# An antibody Fv against a Fasciola hepatica gag domain

A tyrosine in a loop marks this site on the retrotransposon gag domain-containing protein of Fasciola hepatica. Beside it, helices present methionines, leucines and arginines. All structures and outcomes here are computed predictions of the interface, not measurements.

Target: MRLGQSANKPTPVSLPVPDKFDIGDNFDMWEARVRPYFELREPGHRRYTLLSLLGQDAFTLVHQEIPEGKVSEEAFSILRKILTPQKTMSELRDEFRYRTQKSGEGVRQYSVELEKIARQALVGYDPLMREMLTLHRFIDGVNSAAV

Starting Fv: VH: QVQLVQSGAEVKKPGSSVKVSCKASGGTNSRAPTSWVRQAPGQGLEWMGWIVIFLGTANYAQKFQGRVIITADESSNTAYMELNSLKSEDTAVYYCAKDLVDPDSGGLYTSGGALDIWGQGTMVTVSS VL: DIVLTQTPLSLPVSLGDQASISCRSSQSLDESNAYYPLHWYLQKPGQSPKLLIYKVSNRASGVPDRFSGSGSGTDFTLKISRVEAEDLGVYFCSQVTSKFISTFGAGTKLELK

Folding the sequences together gives this model.
């Protein structure tokens, strides 16, 4: 019996649908159940199938990070990084918001480290908006040590 | 549903400052930009800038750079617009507005600056 | 800054007419040039603006299908297939640059003859 309102294939073959992932669920257990189901799907339908197995909050966090078209095994690595963060969103925001260039840190290295933080703190923004927000933080942070 | 509620009308003297608040009710998304747009009597719309409340990051129209300060309080999901050195030409209704979360892009926090939810407007009158 | 020029500034109509409003940008708004698409708003007397069309041709939620948007490059058009009384007011186009700087057209007043 299917458990979700996710998009259905028109093909009549029906398999037990894995439960949707909600934030806070055991990702390892969910992935273990989803992988066999995912691998049975046509490559062109895999992205849609994968996204349909995410609860609303999880979907919102990840849908722009999973490539259009055919979805590879790497999709689960991407989901894990986003959906099981070591830090709360408030902690990620503060880390991004207050990250300035450190003593002895080169401008290029600062840019690289800030982009790493931004990938988690700014999840859900389109790429252009994420670049613009990161640039604002970078510009403000590069000159803070000169004061 | 989601509403943006602005502070009340103000009457100000030239040279003073005004600070207008814009509070989201109904739990709006603090990650979507909040813009400030003004409209002088009988005139069109003029974009002033936006803020991402979640980050406190603001972006300004060049015309207002140096005179406007846009700030936020993320705990109350409130944006503020402060306009300094007021002139009679600053008499206008000041609106806040939230970016559309674009369904075609899967719920991104911006849709290229389409302003979906608007506050009721705050009349600011600058007169001696 | 991108300037949006709306024509006409005033458009007298009878109810049931087809109406067409033009918005011309000073620079191409082609997405390949990293500019954001064009949006349309309606402001009725005494009300806040309301989003009608976003990204040239997408109707916002609750907007009737008698409204349609089209265009590319520098030339954009809003059409109302059959004007109703609730459609009267001032129409604004807007655009947003790749640096997230917005501008508005001066507006087109749709009014009864």

HC and LC mark the antibody's heavy and light chains; unprefixed residues belong to the target. Numbering is sequential along each chain. Each design mutates the running best, initially the starting Fv, and is compared with it.

## Design 1: HC N59→E, HC S105→T, LC F100→V

What follows from changing CDR-H2, H3 and L3 together?

Prediction: The design ranks lower. HC E59 hydrogen-bonds to H136, which asparagine only grazed, while HC 105 stays off the target. LC V100 keeps phenylalanine's partners, L128, M129 and M132, so the contacts leave the drop unexplained.

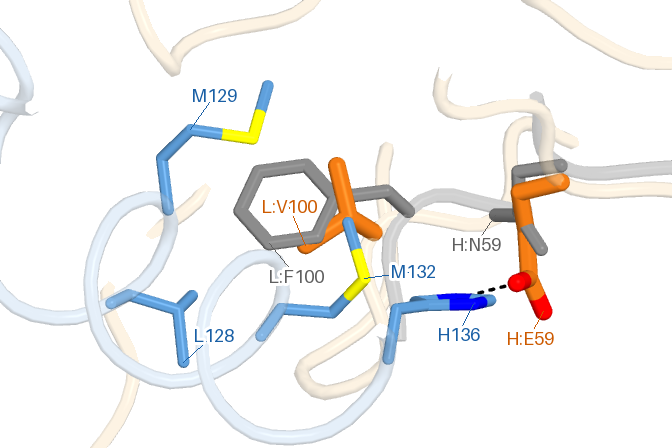
LC F100→V and HC N59→E (old side chains gray, new orange) beside target L128, M129, M132 and H136 (blue). Here and below, any dashes link polar atoms that lie close in one sampled model; some don't hold up in repeat predictions, and the text doesn't count them.

## Design 2: HC R31→E, HC L55→V

How does a CDR-H1 charge reversal fare with a smaller CDR-H2 residue?

Prediction: These mutations are predicted to weaken binding. HC E31 keeps the backbone hydrogen bond to Y125 and forms a salt bridge with R93, but stops packing against Y125. HC V55 retains F96 while losing L122, L133 and a backbone bond to R97. The lost packing may outweigh the new bridge.

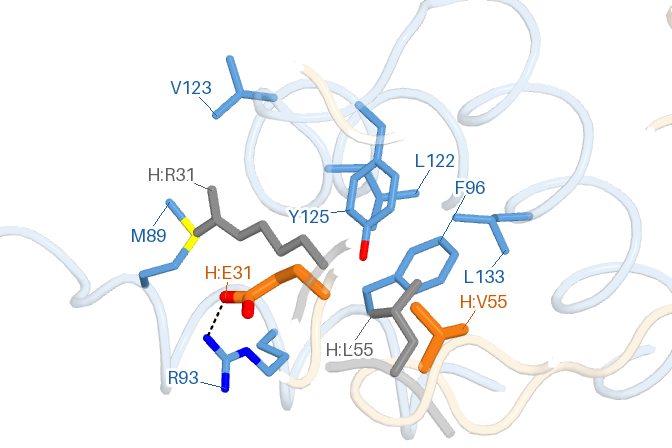
HC R31→E and L55→V near R93, F96, L122, Y125 and L133.

## Design 3: HC V52→S, HC F54→L, HC L108→G

What happens when three hydrophobic side chains shrink?

Prediction: It ranks far lower, with no reliable docking arrangement. Previously, HC F54 lay against R93, HC L108 met G124 and D126, and HC V52 brushed Y125, M129 and L133. Too much nonpolar surface may have gone at once.

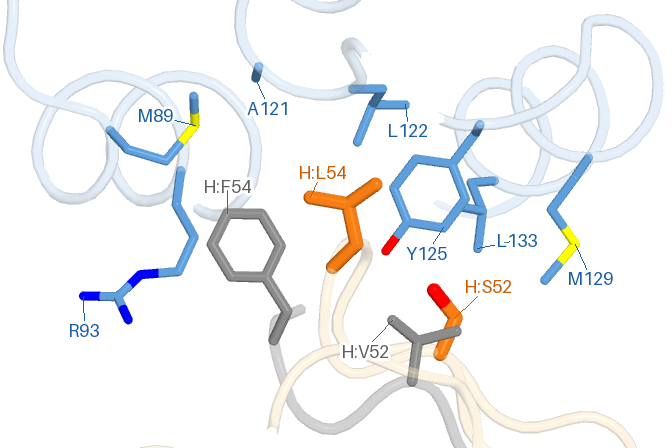
HC F54→L and V52→S, overlaid on the earlier pose, near R93, Y125, M129 and L133.

## Design 4: HC N59→Y, HC S105→T, HC L108→Y

How do two tyrosines and a threonine fare?

Prediction: Binding is predicted to weaken. HC Y59 packs more fully against M132, but HC Y108 keeps only G124, and HC T57 loses L133. The rings may disturb the fit; HC T105 makes no lasting contact.

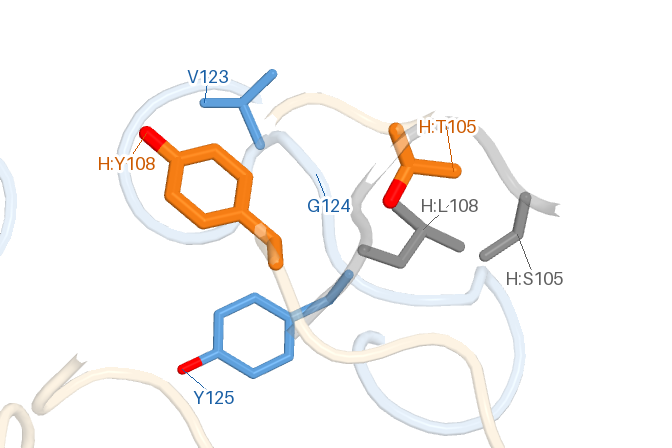
HC L108→Y and S105→T near G124 and Y125, with the old binder overlaid.

## Design 5: HC L55→E, HC L108→E, HC Y109→R

What if charges replace two leucines and a tyrosine?

Prediction: The variant ranks far lower and has no dependable pose. HC L55 had sat among F96, L122 and L133, where a carboxylate would probably be costly to bury. HC L108 and Y109 had covered the loop around G124, so any of the mutations could contribute.

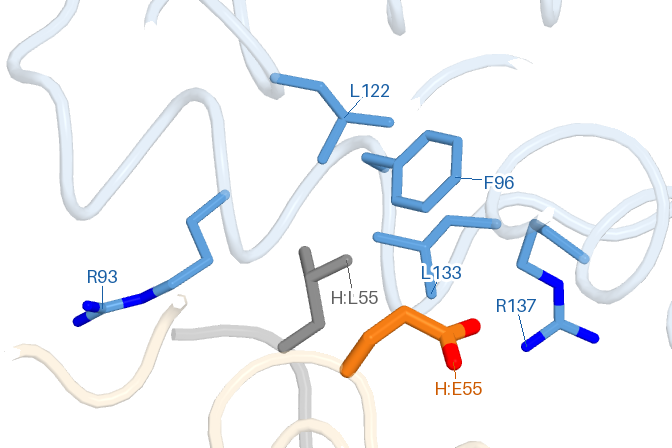
HC L55→E near F96, L122 and L133.

## Design 6: HC L108→G, HC Y109→L

What does trimming two CDR-H3 neighbors do?

Prediction: The ranking hardly moves. HC G108 gives up most of leucine's contact, but HC L109 keeps tyrosine's packing against G124 and Y125 and adds a backbone hydrogen bond to G124, perhaps compensating.

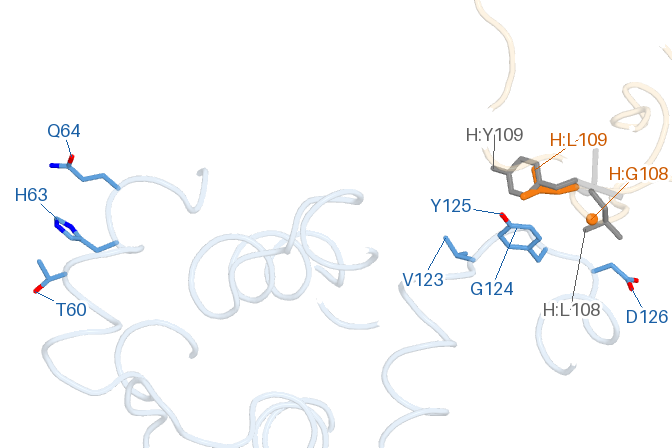
HC Y109→L and L108→G beside G124, Y125 and D126.

## Design 7: HC G107→F, LC F100→V

What if CDR-H3 gains a ring while CDR-L3 loses one?

Prediction: It ranks about level. HC F107 reaches Y125, D126 and P127, where glycine made no stable contact, while LC V100 holds only M132, releasing L128 and M129. Gain and loss may cancel.

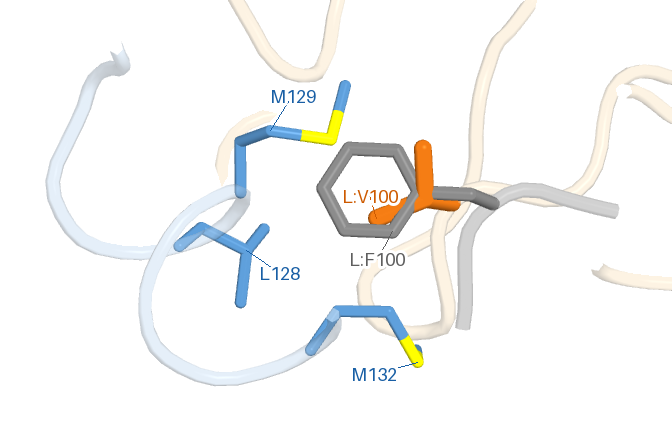
LC F100→V beside L128, M129 and M132.

## Design 8: HC I53→M, HC L55→V, LC S98→Q

How do two hydrophobic swaps combine with a longer CDR-L3 side chain?

Prediction: This design ranks higher and becomes the running best, carrying all three mutations forward. LC Q98 packs against L128, which serine only skimmed, and HC M53 now brushes R97. HC V55 keeps F96 and L133 but loses L122 and the R97 bond, while HC V52 settles against L133. Valine also appeared in design 2, so its companions probably matter.

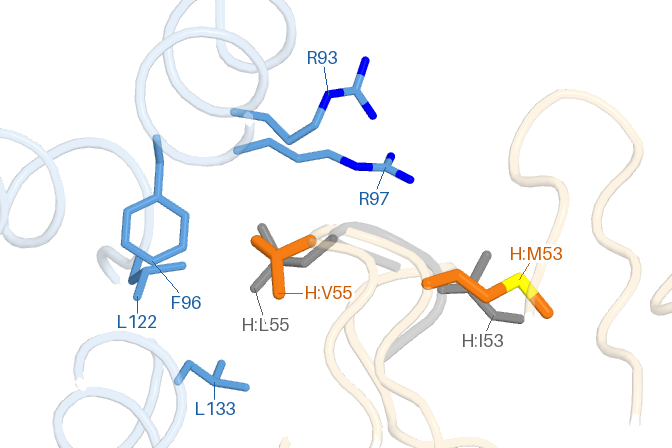
HC L55→V and I53→M near F96, R97, L122 and L133.

## Design 9: HC L108→P, HC T110→S

What do proline and serine do in CDR-H3?

Prediction: The rank is essentially unchanged. HC P108 adds Y125 to leucine's G124 contact, and HC Y109 reaches M129. Possibly offsetting this, HC S110 loses threonine's faint contacts and HC V52 leaves L133.

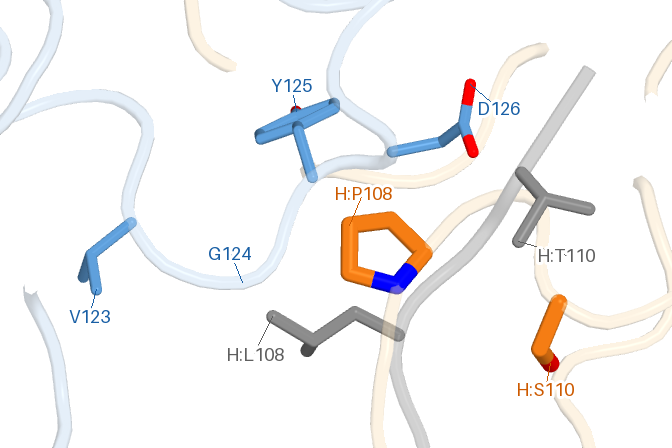
HC L108→P and T110→S beside G124, Y125 and D126.

## Design 10: HC G56→E, LC N33→F

How does a CDR-H2 acid pair with a CDR-L1 ring?

Prediction: It ranks much the same. HC E56 forms a salt bridge with R97, which glycine scarcely met. LC F33 gains L128 as LC Q98 loses it, suggesting an exchange of contacts rather than an addition.

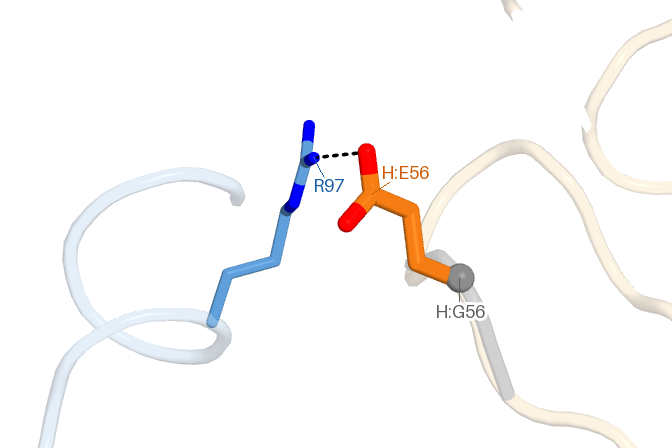
HC G56→E beside R97, with the old binder overlaid.

## Design 11: HC F54→Q, HC L108→V

What comes of a polar CDR-H2 residue and a shorter CDR-H3 one?

Prediction: The pair is predicted to weaken binding. HC Q54 hydrogen-bonds to Y125 but loses phenylalanine's M89 contact. The bond from HC R31 to Y125 and the bridge from HC E74 to R93 also disappear. HC V108 still meets G124, making the lost ring the likelier cause.

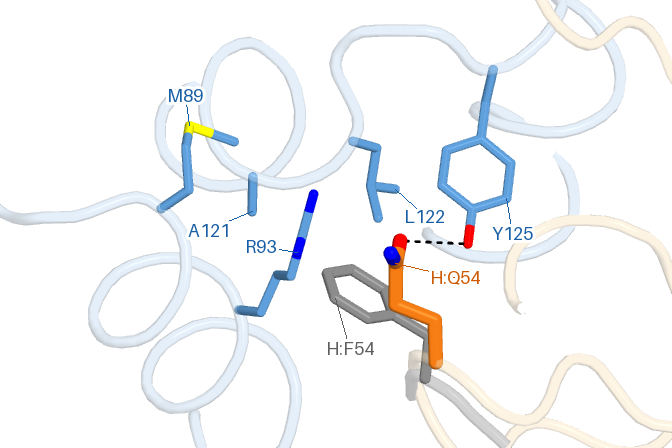
HC F54→Q among M89, R93 and Y125.

## Design 12: HC T57→I, HC L108→K

What if CDR-H2 loses a hydroxyl and CDR-H3 gains a charge?

Prediction: Together they are predicted to strengthen binding, and both enter the new running best. HC I57 keeps L133 and H136 and also reaches F96, plausibly suiting this nonpolar patch better than threonine. HC K108 packs against acidic D126 instead of G124, though no salt bridge appears. Neither mutation is tested alone.

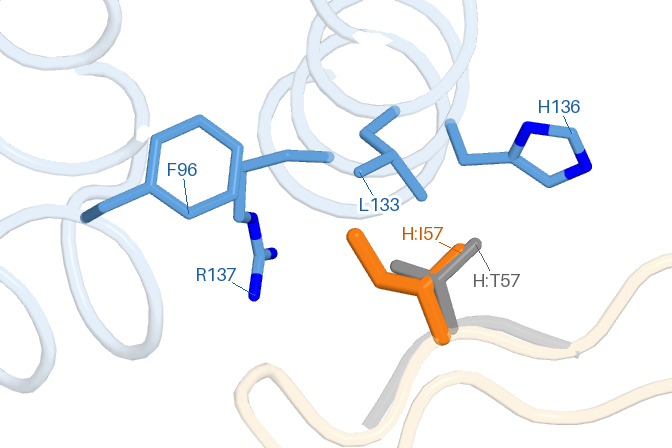
HC T57→I beside F96, L133 and H136.

## Design 13: HC G56→D, HC G106→E, HC T110→S

How do two acids and a serine fare?

Prediction: The design ranks about level. HC D56 forms a salt bridge with R97, HC S110 rests against M129, and HC E106 stays clear of the target. HC Y109 loses its backbone bond to D126, perhaps cancelling the gains.

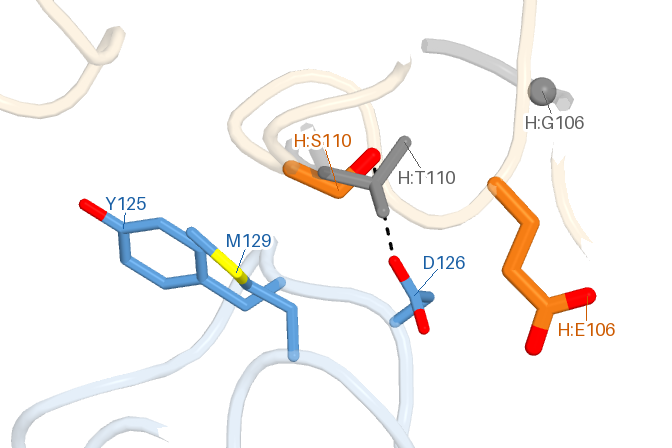
HC T110→S and G106→E near Y125, D126 and M129.

## Design 14: HC G56→D, HC T110→S

What happens with HC G106 left alone?

Prediction: Again the rank barely shifts, suggesting HC G106→E matters little. HC D56 only grazes R97, which pairs with HC E74 instead. HC S110 meets D126, while HC Y109 loses its bond there.

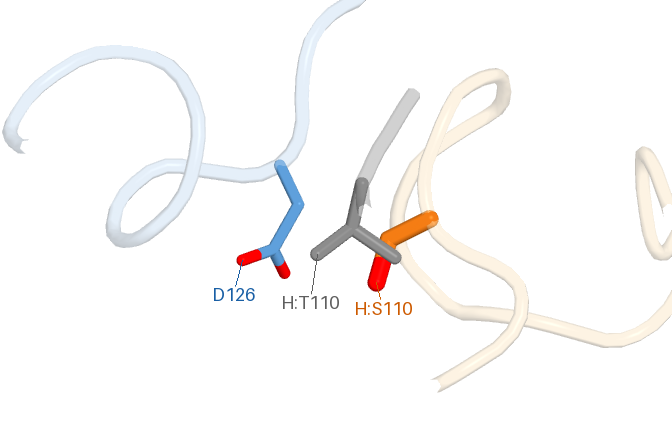
HC T110→S beside D126, with the old binder overlaid.

## Design 15: HC R31→I, HC F54→Q, HC I57→R

What follows from rearranging polarity across CDR-H1 and H2?

Prediction: Binding is predicted to weaken greatly. HC R57 forms a salt bridge with D140 but loses F96 and approaches the like-charged R137. HC Q54 gives up M89 and L122, while HC I31 retains Y125. Lost packing and repulsion probably both contribute.

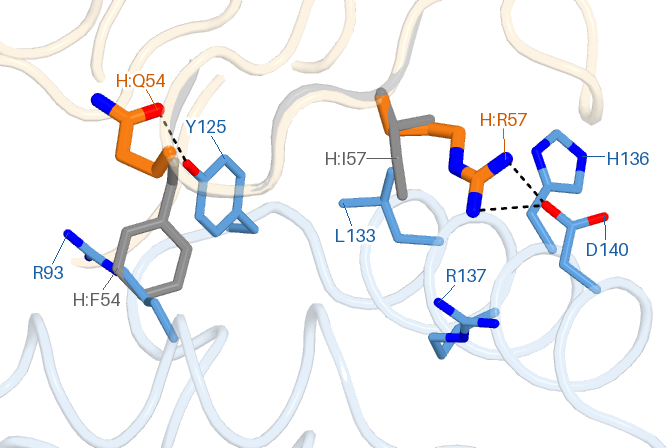
HC I57→R and F54→Q near R93, Y125, R137 and D140, with the old binder overlaid.

## Design 16: HC R31→H, HC M53→S, HC Y109→F

What does one mutation in each heavy-chain CDR do?

Prediction: This ranks far lower. HC F109 packs against G124 but loses Y125 and tyrosine's backbone bonds to G124 and D126. HC H31 gains a hydrogen bond to R93, and HC S53 still only brushes R97. HC F54 loses M89 and HC I57 loses F96, suggesting a wider shift in fit.

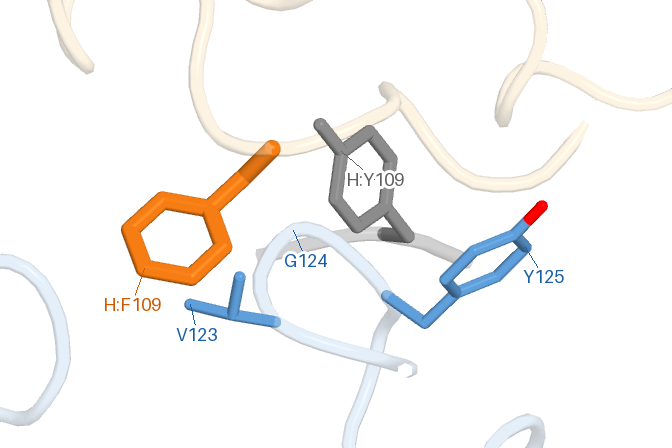
HC Y109→F beside G124 and Y125, with the old binder overlaid.

## The final design

Design 12 is the overall best, ranking higher than the start with a confidently predicted interface. It carries HC I53→M, L55→V, T57→I and L108→K, plus LC S98→Q.

Final Fv: VH: QVQLVQSGAEVKKPGSSVKVSCKASGGTNSRAPTSWVRQAPGQGLEWMGWIVMFVGIANYAQKFQGRVIITADESSNTAYMELNSLKSEDTAVYYCAKDLVDPDSGGKYTSGGALDIWGQGTMVTVSS VL: DIVLTQTPLSLPVSLGDQASISCRSSQSLDESNAYYPLHWYLQKPGQSPKLLIYKVSNRASGVPDRFSGSGSGTDFTLKISRVEAEDLGVYFCSQVTQKFISTFGAGTKLELK

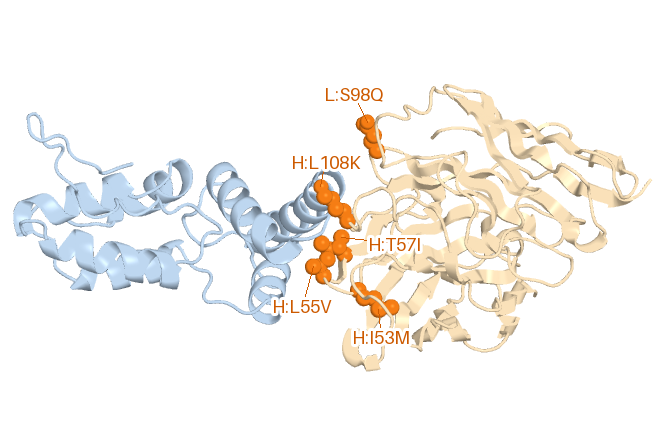
The final complex, target pale blue and binder pale orange, with mutated side chains as orange spheres.

## What this target wants

The predictions favor a hydrophobic CDR-H2 across the helices: a ring at HC 54 against M89, R93 and L122, and aliphatic residues at HC 52, 55 and 57 around F96 and L133. HC W50 and LC F100 cover M129 and M132, LC Q98 reaches L128, and framework HC E74 pairs with R93.

At the Y125 loop, they favor packing and backbone hydrogen bonds from HC R31 and Y109, although leucine at HC 109 is tolerated in one combination. HC 108 appears permissive, with lysine in the best design.

They disfavor replacing HC F54 or R31 and putting charges at HC 55 or 57, though each was tried only alongside other mutations. No design that adds a salt bridge ranks higher, so avoid trading nonpolar packing for one.